# Mutational analysis of a nanobody designed against a SapC family protein

The target was a SapC family protein from Pseudomonadota, possibly a single domain of it.

Target sequence: MDIKPPYAYQEIVPLTRQHRVVLPEGRKLPLVFRDLTALPLSFTEFAVACRDYPIAFIGAGNNGHFVAMAVLGLENQQNLFVAPDGGWDAAVYLPAYVRRYPFCMTRVTVDGREQAERVACVEQRALSDKGEALYDARGESLPAWDERRKLLFEYETDLQRSEEMCGELAQLQLLETFTMQAVPNQGTPVAMTGMYRVAEEKLAALAPEKLKELAQKGILARVYAHLISLANFGRLLDRRAALAKPAEAATRKPKK

Starting nanobody, numbered sequentially along the chain: QVQLVESGGGLVQPGGSLRLSCAASRSLLNIYYAGWYRQAPGKERESVASHFLFRSDDYADSVKGRFTISRDNAKNTVYLQMNSLKPEDTAVYYCTTRPLFSERESWGQGTQVTVSS

In silico complex, binder last:
Amino acid sequence: MDIKPPYAYQEIVPLTRQHRVVLPEGRKLPLVFRDLTALPLSFTEFAVACRDYPIAFIGAGNNGHFVAMAVLGLENQQNLFVAPDGGWDAAVYLPAYVRRYPFCMTRVTVDGREQAERVACVEQRALSDKGEALYDARGESLPAWDERRKLLFEYETDLQRSEEMCGELAQLQLLETFTMQAVPNQGTPVAMTGMYRVAEEKLAALAPEKLKELAQKGILARVYAHLISLANFGRLLDRRAALAKPAEAATRKPKK
Amino acid sequence: QVQLVESGGGLVQPGGSLRLSCAASRSLLNIYYAGWYRQAPGKERESVASHFLFRSDDYADSVKGRFTISRDNAKNTVYLQMNSLKPEDTAVYYCTTRPLFSERESWGQGTQVTVSS
């Protein structure tokens, strides 16, 4: 039986009632999240995330396998939302991919075949005798674990809805490539490629009954959230510029 | 500009096992996909195994159940575990990666795997 960790996890084990788990304090996360440039975004998260993050689609091309992503940085290994102390910016929505840490749902592989059943797992390095219990002495789950378990199952279901939406968008040929370029006054231009967006012209050209179907499925709302979110690339540039001048901030004279 | 160096190839008897390694010069944390391809003499290069950042691994039908792709981010290494090797698995094996938000694929120089008595 083989279990493969999701992105940003090192080694995971099936969760047991005896496990004690060190949970992240507030918004402070393992430093690996500072290097995370994008993360998958689930279906219901689009509405709240579009205020804070660019949402883009990334895929393998012609096989219809796309993933919706919140974009966290403009360069490889850049997360513009995590402070040097590891804290995620308190002024923005914290994505469920991060909030579920150190827990995850994963499929196991038996005899080289991936099974359909998903198993609740935990990052091994989060296990400690000094961690929080998930169950009381009577075997009843504690409220903090109940809340995290609910998040874990809801996120898993919601991520599947996001994958189904991406498949429908691809089948309708609504996804088109786009490139994001930023040319600073000083320094090297930044180019981001391999991203997809919904083509507004093609969306507008859909048959009325298809548009109604997308609206009834909640897909149309997510499409417009995604389109609105693309303006947040400008806000990423602002965040990058603010970090590029720590020495100037340190030497500025105070205003009277 | 990730540099990739494959190792672990060699001569092995049918039914044997090998583990190929692909060492990357930079972090694999934000690699959108990593893959193994192979090319036998006189044949086209074919995909063997693919690892995608947020999706299940994918395998060629001819190697399903025998080969497993994995990675170790701490060592910046992608692996191909090859079990129950057959003479038709004889080929040069190549590693490839592509980072998030980049068009550039990086390729290794290849490592020879020979399966014969």

All structures and mutational effects described here were inferred by computational prediction, and none was measured.

## 1. L100S

Relative to the starting design, which was the first template, L100S was predicted to be highly detrimental to binding. The CDR3 leucine had only grazed target A38 and I58, yet with serine no reliable complex could be modelled. Such light contact did not explain the loss, although leucine may have helped shape the loop. The mutation was discarded.

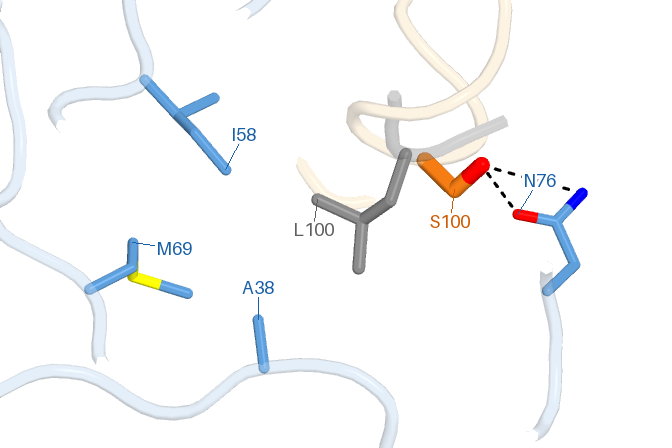
L100S near target A38, I58, M69 and N76, with the old side chain in gray, the new one in orange and target residues in blue. Here and below, any dashes link polar atoms that lie close in one sampled model; some don't hold up in repeat predictions, and the text doesn't count them.

## 2. Y59H

Given Y59H, the nanobody was expected to bind about as well as the template. This CDR2 tyrosine had brushed target K4, and histidine made no consistent contact, suggesting that the position contributed little. The template was unchanged.

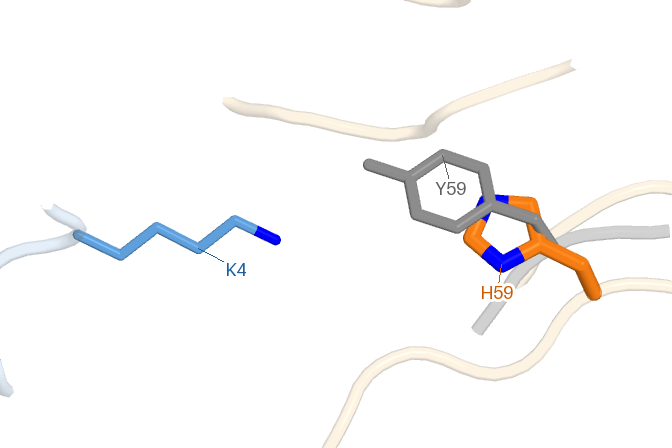
Y59H and target K4.

## 3. L29F/L100R/S102I

Next to the template, L29F/L100R/S102I was predicted to bind far worse, and it adopted a different pose. In CDR1, L29 had rested against target Y7 and V32 and formed a backbone hydrogen bond to Y7, whereas F29 had no steady partner. In CDR3, R100 lay against target N76, and I102 met T37, L74, E75, N76 and M192. These new contacts evidently did not compensate for the lost arrangement. A second replacement of L100 had accompanied a large loss, but its share was not isolated. The mutant was dropped.

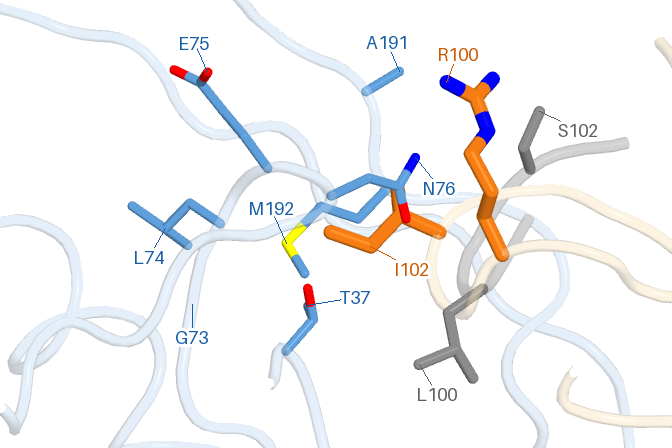
S102I and L100R near target T37, L74, E75, N76 and M192.

## 4. S56Y/D57S/S102D

For S56Y/D57S/S102D, predicted binding held roughly steady. The pose shifted, and in CDR2 the larger Y56 reached target V67 and hydrogen-bonded to E163. The salt bridge from D57 to target K4 became a hydrogen bond from serine, and binder R55 lost its packing against H65. In CDR3, D102 remained as peripheral as serine had been. Gains and losses may have cancelled, and the template was kept.

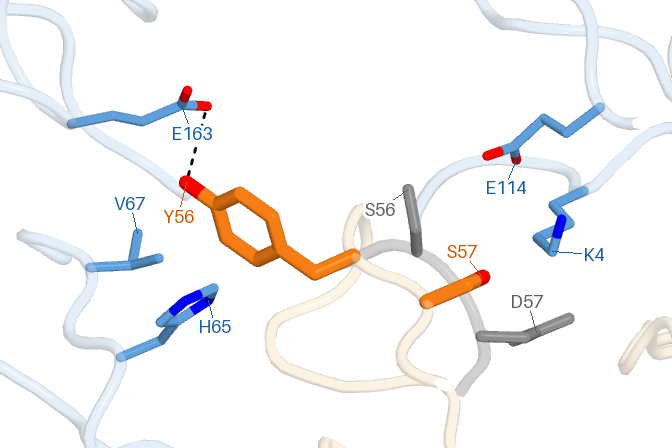
S56Y and D57S near target K4, H65, V67, E114 and E163.

## 5. R55F

R55F was beneficial for predicted binding. The CDR2 arginine had hydrogen-bonded to target H65 and lain against H65 and V67. Phenylalanine gave up the hydrogen bond but covered a wider patch comprising G59, A60, H65, F66 and V67. This largely nonpolar surface of strand and loop residues probably suited a flat aromatic ring better than a charged, flexible chain. The mutant became the template.

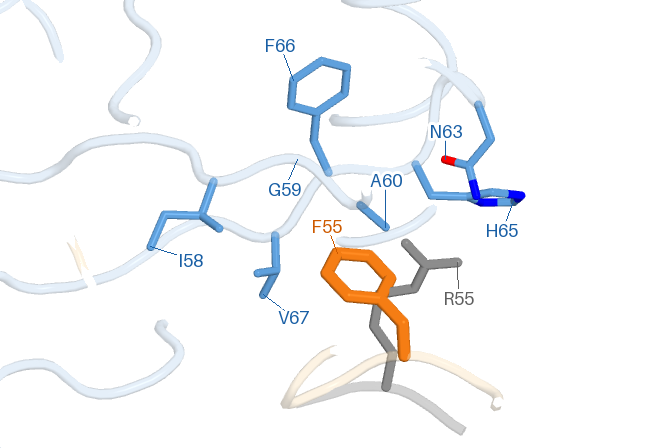
R55F near target G59, A60, H65, F66 and V67.

## 6. L29G/F101N/E103Y

The computed verdict on L29G/F101N/E103Y was a large loss, with no dependable pose. In the template, L29 had contacted target Y7, V32, D35 and L36, and E103 had leaned on T193. F101 in CDR3 had nestled among T37, A38, I58, V71, M192 and M195 while its backbone hydrogen-bonded to that of T193. A small, polar asparagine would fill that hydrophobic pocket poorly, making F101N a plausible but unproven cause. None of the mutations was retained.

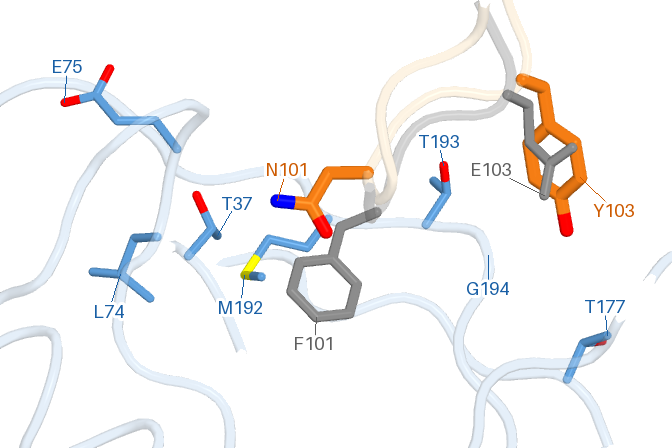
F101N and E103Y, laid onto the template pose, near target T37, M192 and T193.

## 7. N30W/L53M/E103N

N30W/L53M/E103N was likely neutral for binding relative to the template. In CDR1, N30 had hydrogen-bonded to target Y7 and the backbone of D35 and T37. Tryptophan instead spread across Y7, A8, V32, D35, L36 and Q77, while binder L29 lost contact with the first, third and fourth of these. The ring therefore seemed to take over its neighbor's role. M53 preserved the CDR2 contact with Y7, and N103 kept the backbone hydrogen bond to T193. The template stood.

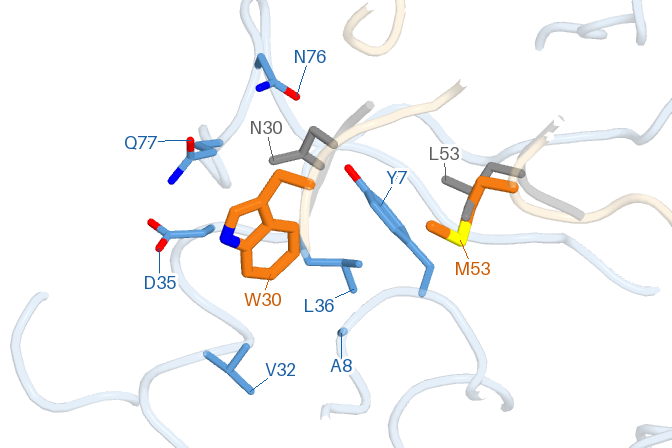
N30W and L53M near target Y7, A8, V32, D35, L36 and Q77.

## 8. L29N/F55R/D57E

With L29N/F55R/D57E, the nanobody was expected to bind better than the template. N29 touched only target A8, while binder N30 exchanged its hydrogen bond to Y7 for a further one to T37, and R26 gained one to Q77. The longer E57 maintained the salt bridge to target K4. The restored R55 left the patch that phenylalanine had covered and sat near the like charge of K4.

Because R55F alone had helped, the gain may have come from L29N or D57E despite the reversion, but the contacts did not settle this. All three mutations entered the template.

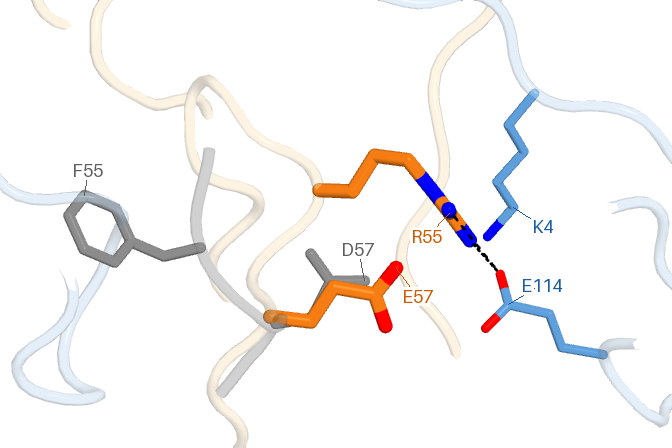
F55R and D57E near target K4 and E114, with the old binder laid onto the new pose.

## 9. N30Q/F101D/S102T

Compared with the new template, N30Q/F101D/S102T had far worse predicted binding and gave no trustworthy complex. Aspartate at 101 would put a charge in the pocket lined by target V71, M192 and M195, probably at a high cost in desolvation. The longer Q30 might also have disturbed the hydrogen bonds to D35 and T37, whereas S102 had had little contact to lose. The effects were not separable, and the mutant was set aside.

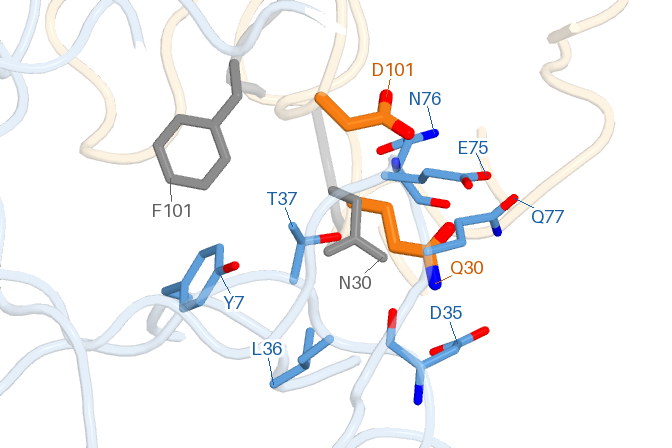
F101D and N30Q, laid onto the template pose, near target D35, L36, T37, N76 and Q77.

## 10. S27Y/N29Y/F52T

For S27Y/N29Y/F52T, predicted binding worsened sharply. In CDR1, Y27 only skimmed target Q77, as serine had, while Y29 contacted Y7, A8 and V32 and made a backbone hydrogen bond to Y7. In CDR2, F52 had rested on target G61, and the smaller threonine scarcely reached A60 or G61. Lost bulk at 52 or a poor fit of tyrosine in CDR1 may have mattered, but the contacts offered no clear explanation. The template was retained.

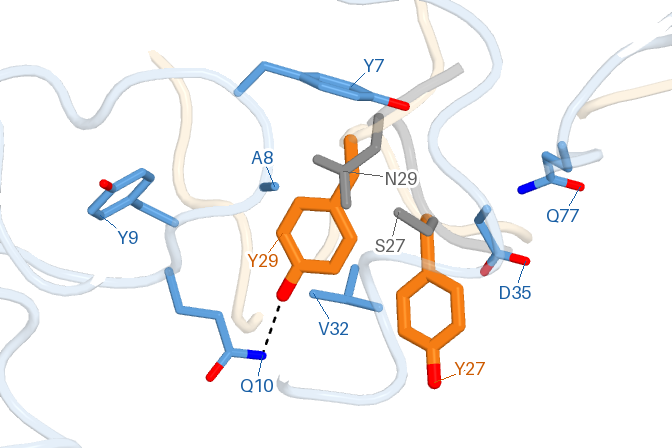
N29Y and S27Y near target Y7, A8, V32 and Q77.

## 11. S27G/F54D/D58N

S27G/F54D/D58N was strongly harmful to predicted binding. F54 in CDR2 had lain against target A60, V67 and M69, whereas aspartate contacted only P6. G27 had no stable contact, and the hydrogen bond from position 58 moved from target N62 to N63. The pose shifted, pulling binder Y32 away from I58 and G59 toward Y7 and A38. Replacing an aromatic ring on a nonpolar surface with a charge was the most plausible cause, although it was not tested alone. The mutant was rejected.

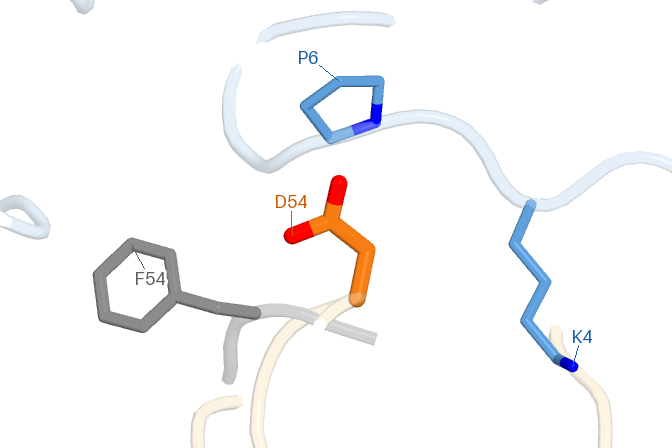
F54D near target K4 and P6, with the old binder laid onto the new pose.

## 12. R26N

The computed verdict on R26N was essentially neutral. Both arginine and asparagine at this CDR1 position hydrogen-bonded to target Q77, so a positive charge appeared unnecessary. Binder L100 lost its contact with I58 without evident penalty. The template kept R26.

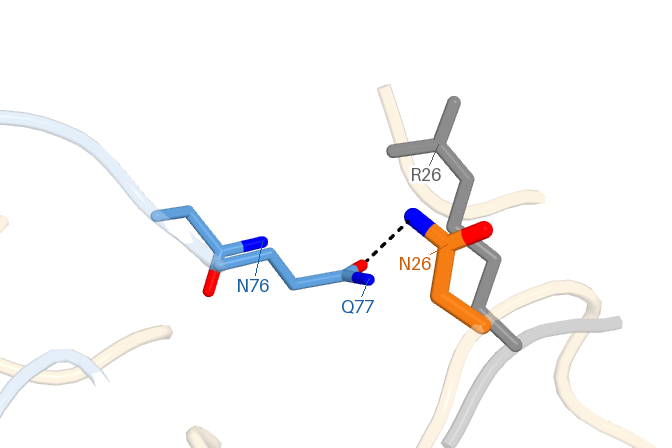
R26N near target N76 and Q77.

## 13. E103H

Relative to the template, E103H was likely of little consequence for binding. Histidine settled against target T193, which the CDR3 glutamate had only grazed, and binder F54 regained contact with P40. Neither contact brought a clear benefit, consistent with a tolerant position at the interface edge. The mutation was not adopted.

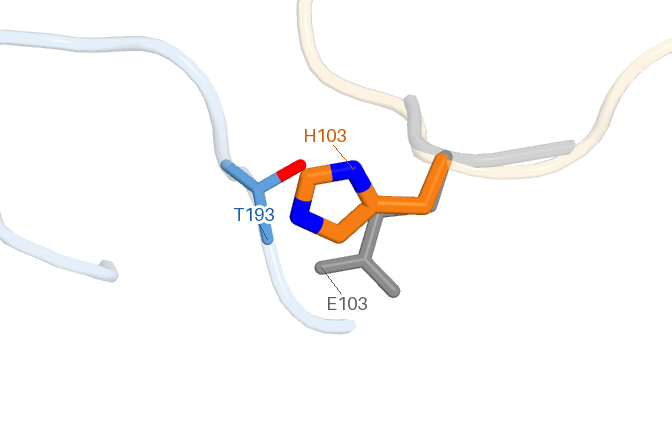
E103H and target T193.

## 14. I31V/F52R/R55F

Given I31V/F52R/R55F, the nanobody was predicted to bind better than the template. Position 55 left the like charge of target K4 and, as phenylalanine, covered I58, G59, A60, H65, F66 and V67. Binder F54 gained contacts with P40 and I58 while leaving A60. R52 lay against A60, whereas F52 had met G61, and CDR1 position 31 had no steady contact before or after. The earlier single mutant pointed to R55F as the likely contributor, though it was not isolated in this background. This mutant became the template.

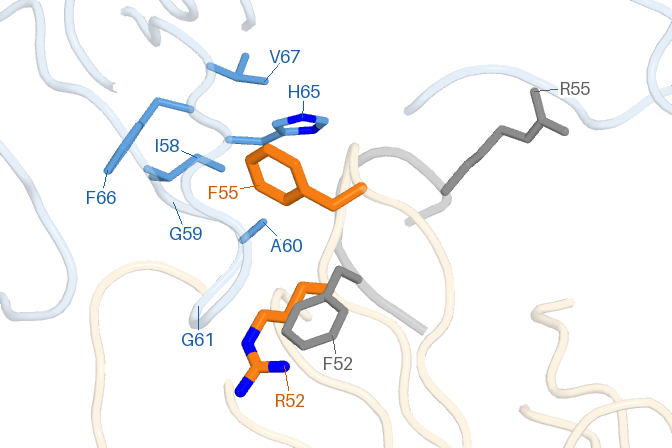
R55F and F52R near target I58, G59, A60, G61, H65, F66 and V67, with the old binder laid onto the new pose.

## 15. Y32V/F101L/S102Y

Next to the template, Y32V/F101L/S102Y was expected to bind much worse, and no reliable pose emerged. Y32 in CDR1 had rested on target I58 and hydrogen-bonded to the G59 backbone, an interaction the short valine side chain could not supply. Leucine at 101 remained hydrophobic but may have underfilled the pocket, and tyrosine added bulk at the previously peripheral position 102. Blame could not be assigned to one mutation, and all were discarded.

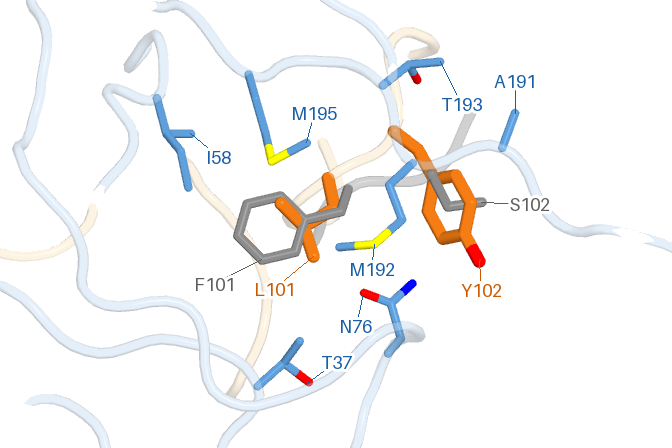
F101L and S102Y near target T37, I58, A191, M192, T193 and M195.

## 16. S102F

For S102F, predicted binding was about unchanged. Serine had hardly reached target T193, whereas phenylalanine contacted L74, E75, N76 and M192. The larger footprint gave no advantage, perhaps because this rim was partly polar. The result also suggested that bulk at 102 did not by itself explain the preceding loss. The template was kept.

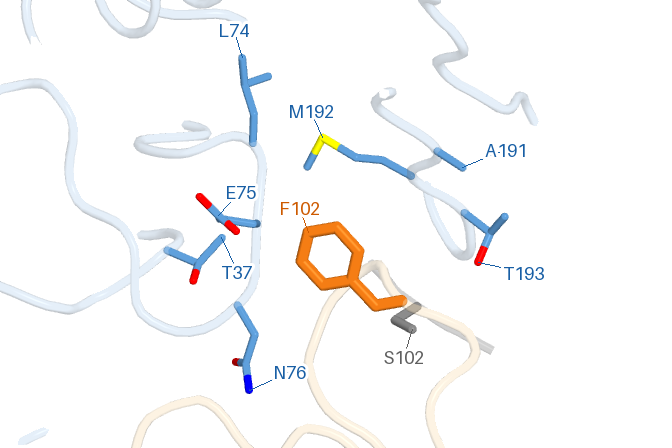
S102F near target L74, E75, N76 and M192.

## Best design

The best design was mutant 14, which carried L29N/I31V/F52R/R55F/D57E relative to the start. It was predicted to bind far better than the starting nanobody, with a confidently modelled interface.

Final sequence: QVQLVESGGGLVQPGGSLRLSCAASRSLNNVYYAGWYRQAPGKERESVASHRLFFSEDYADSVKGRFTISRDNAKNTVYLQMNSLKPEDTAVYYCTTRPLFSERESWGQGTQVTVSS

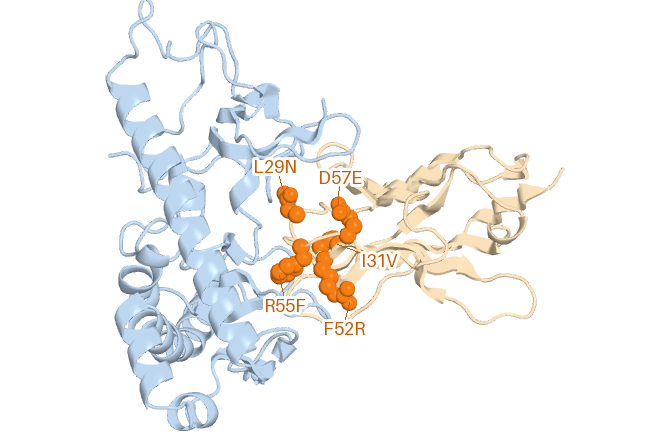
The final complex, with the target in pale blue, the nanobody in pale orange and side chains differing from the start as orange spheres.

## What the target wants from a binder

The predictions favored aromatic side chains on the target's nonpolar strand surface. Binder F55, the only improvement isolated by a single mutant, covered target I58 to A60 and H65 to V67. F54 met Y7, P40, I58 and M69, Y32 joined I58 and G59, and F101 filled the pocket of T37, A38, V71, M192 and M195. Every mutant replacing Y32, F54 or F101 fared far worse, although each carried other mutations. Leucine at 100 was also favored despite its sparse contacts.

Around this core, the preferred design had an acidic residue at 57 facing target K4 and asparagine at 30 bonding to D35 and T37, although serine and tryptophan, respectively, were tolerated in combined mutants. Positions 26, 59, 102 and 103 accepted substitutions without predicted gain. The predictions argued against small or charged replacements for the core aromatics, against replacing L100, and against treating additional rim contacts as evidence of tighter binding.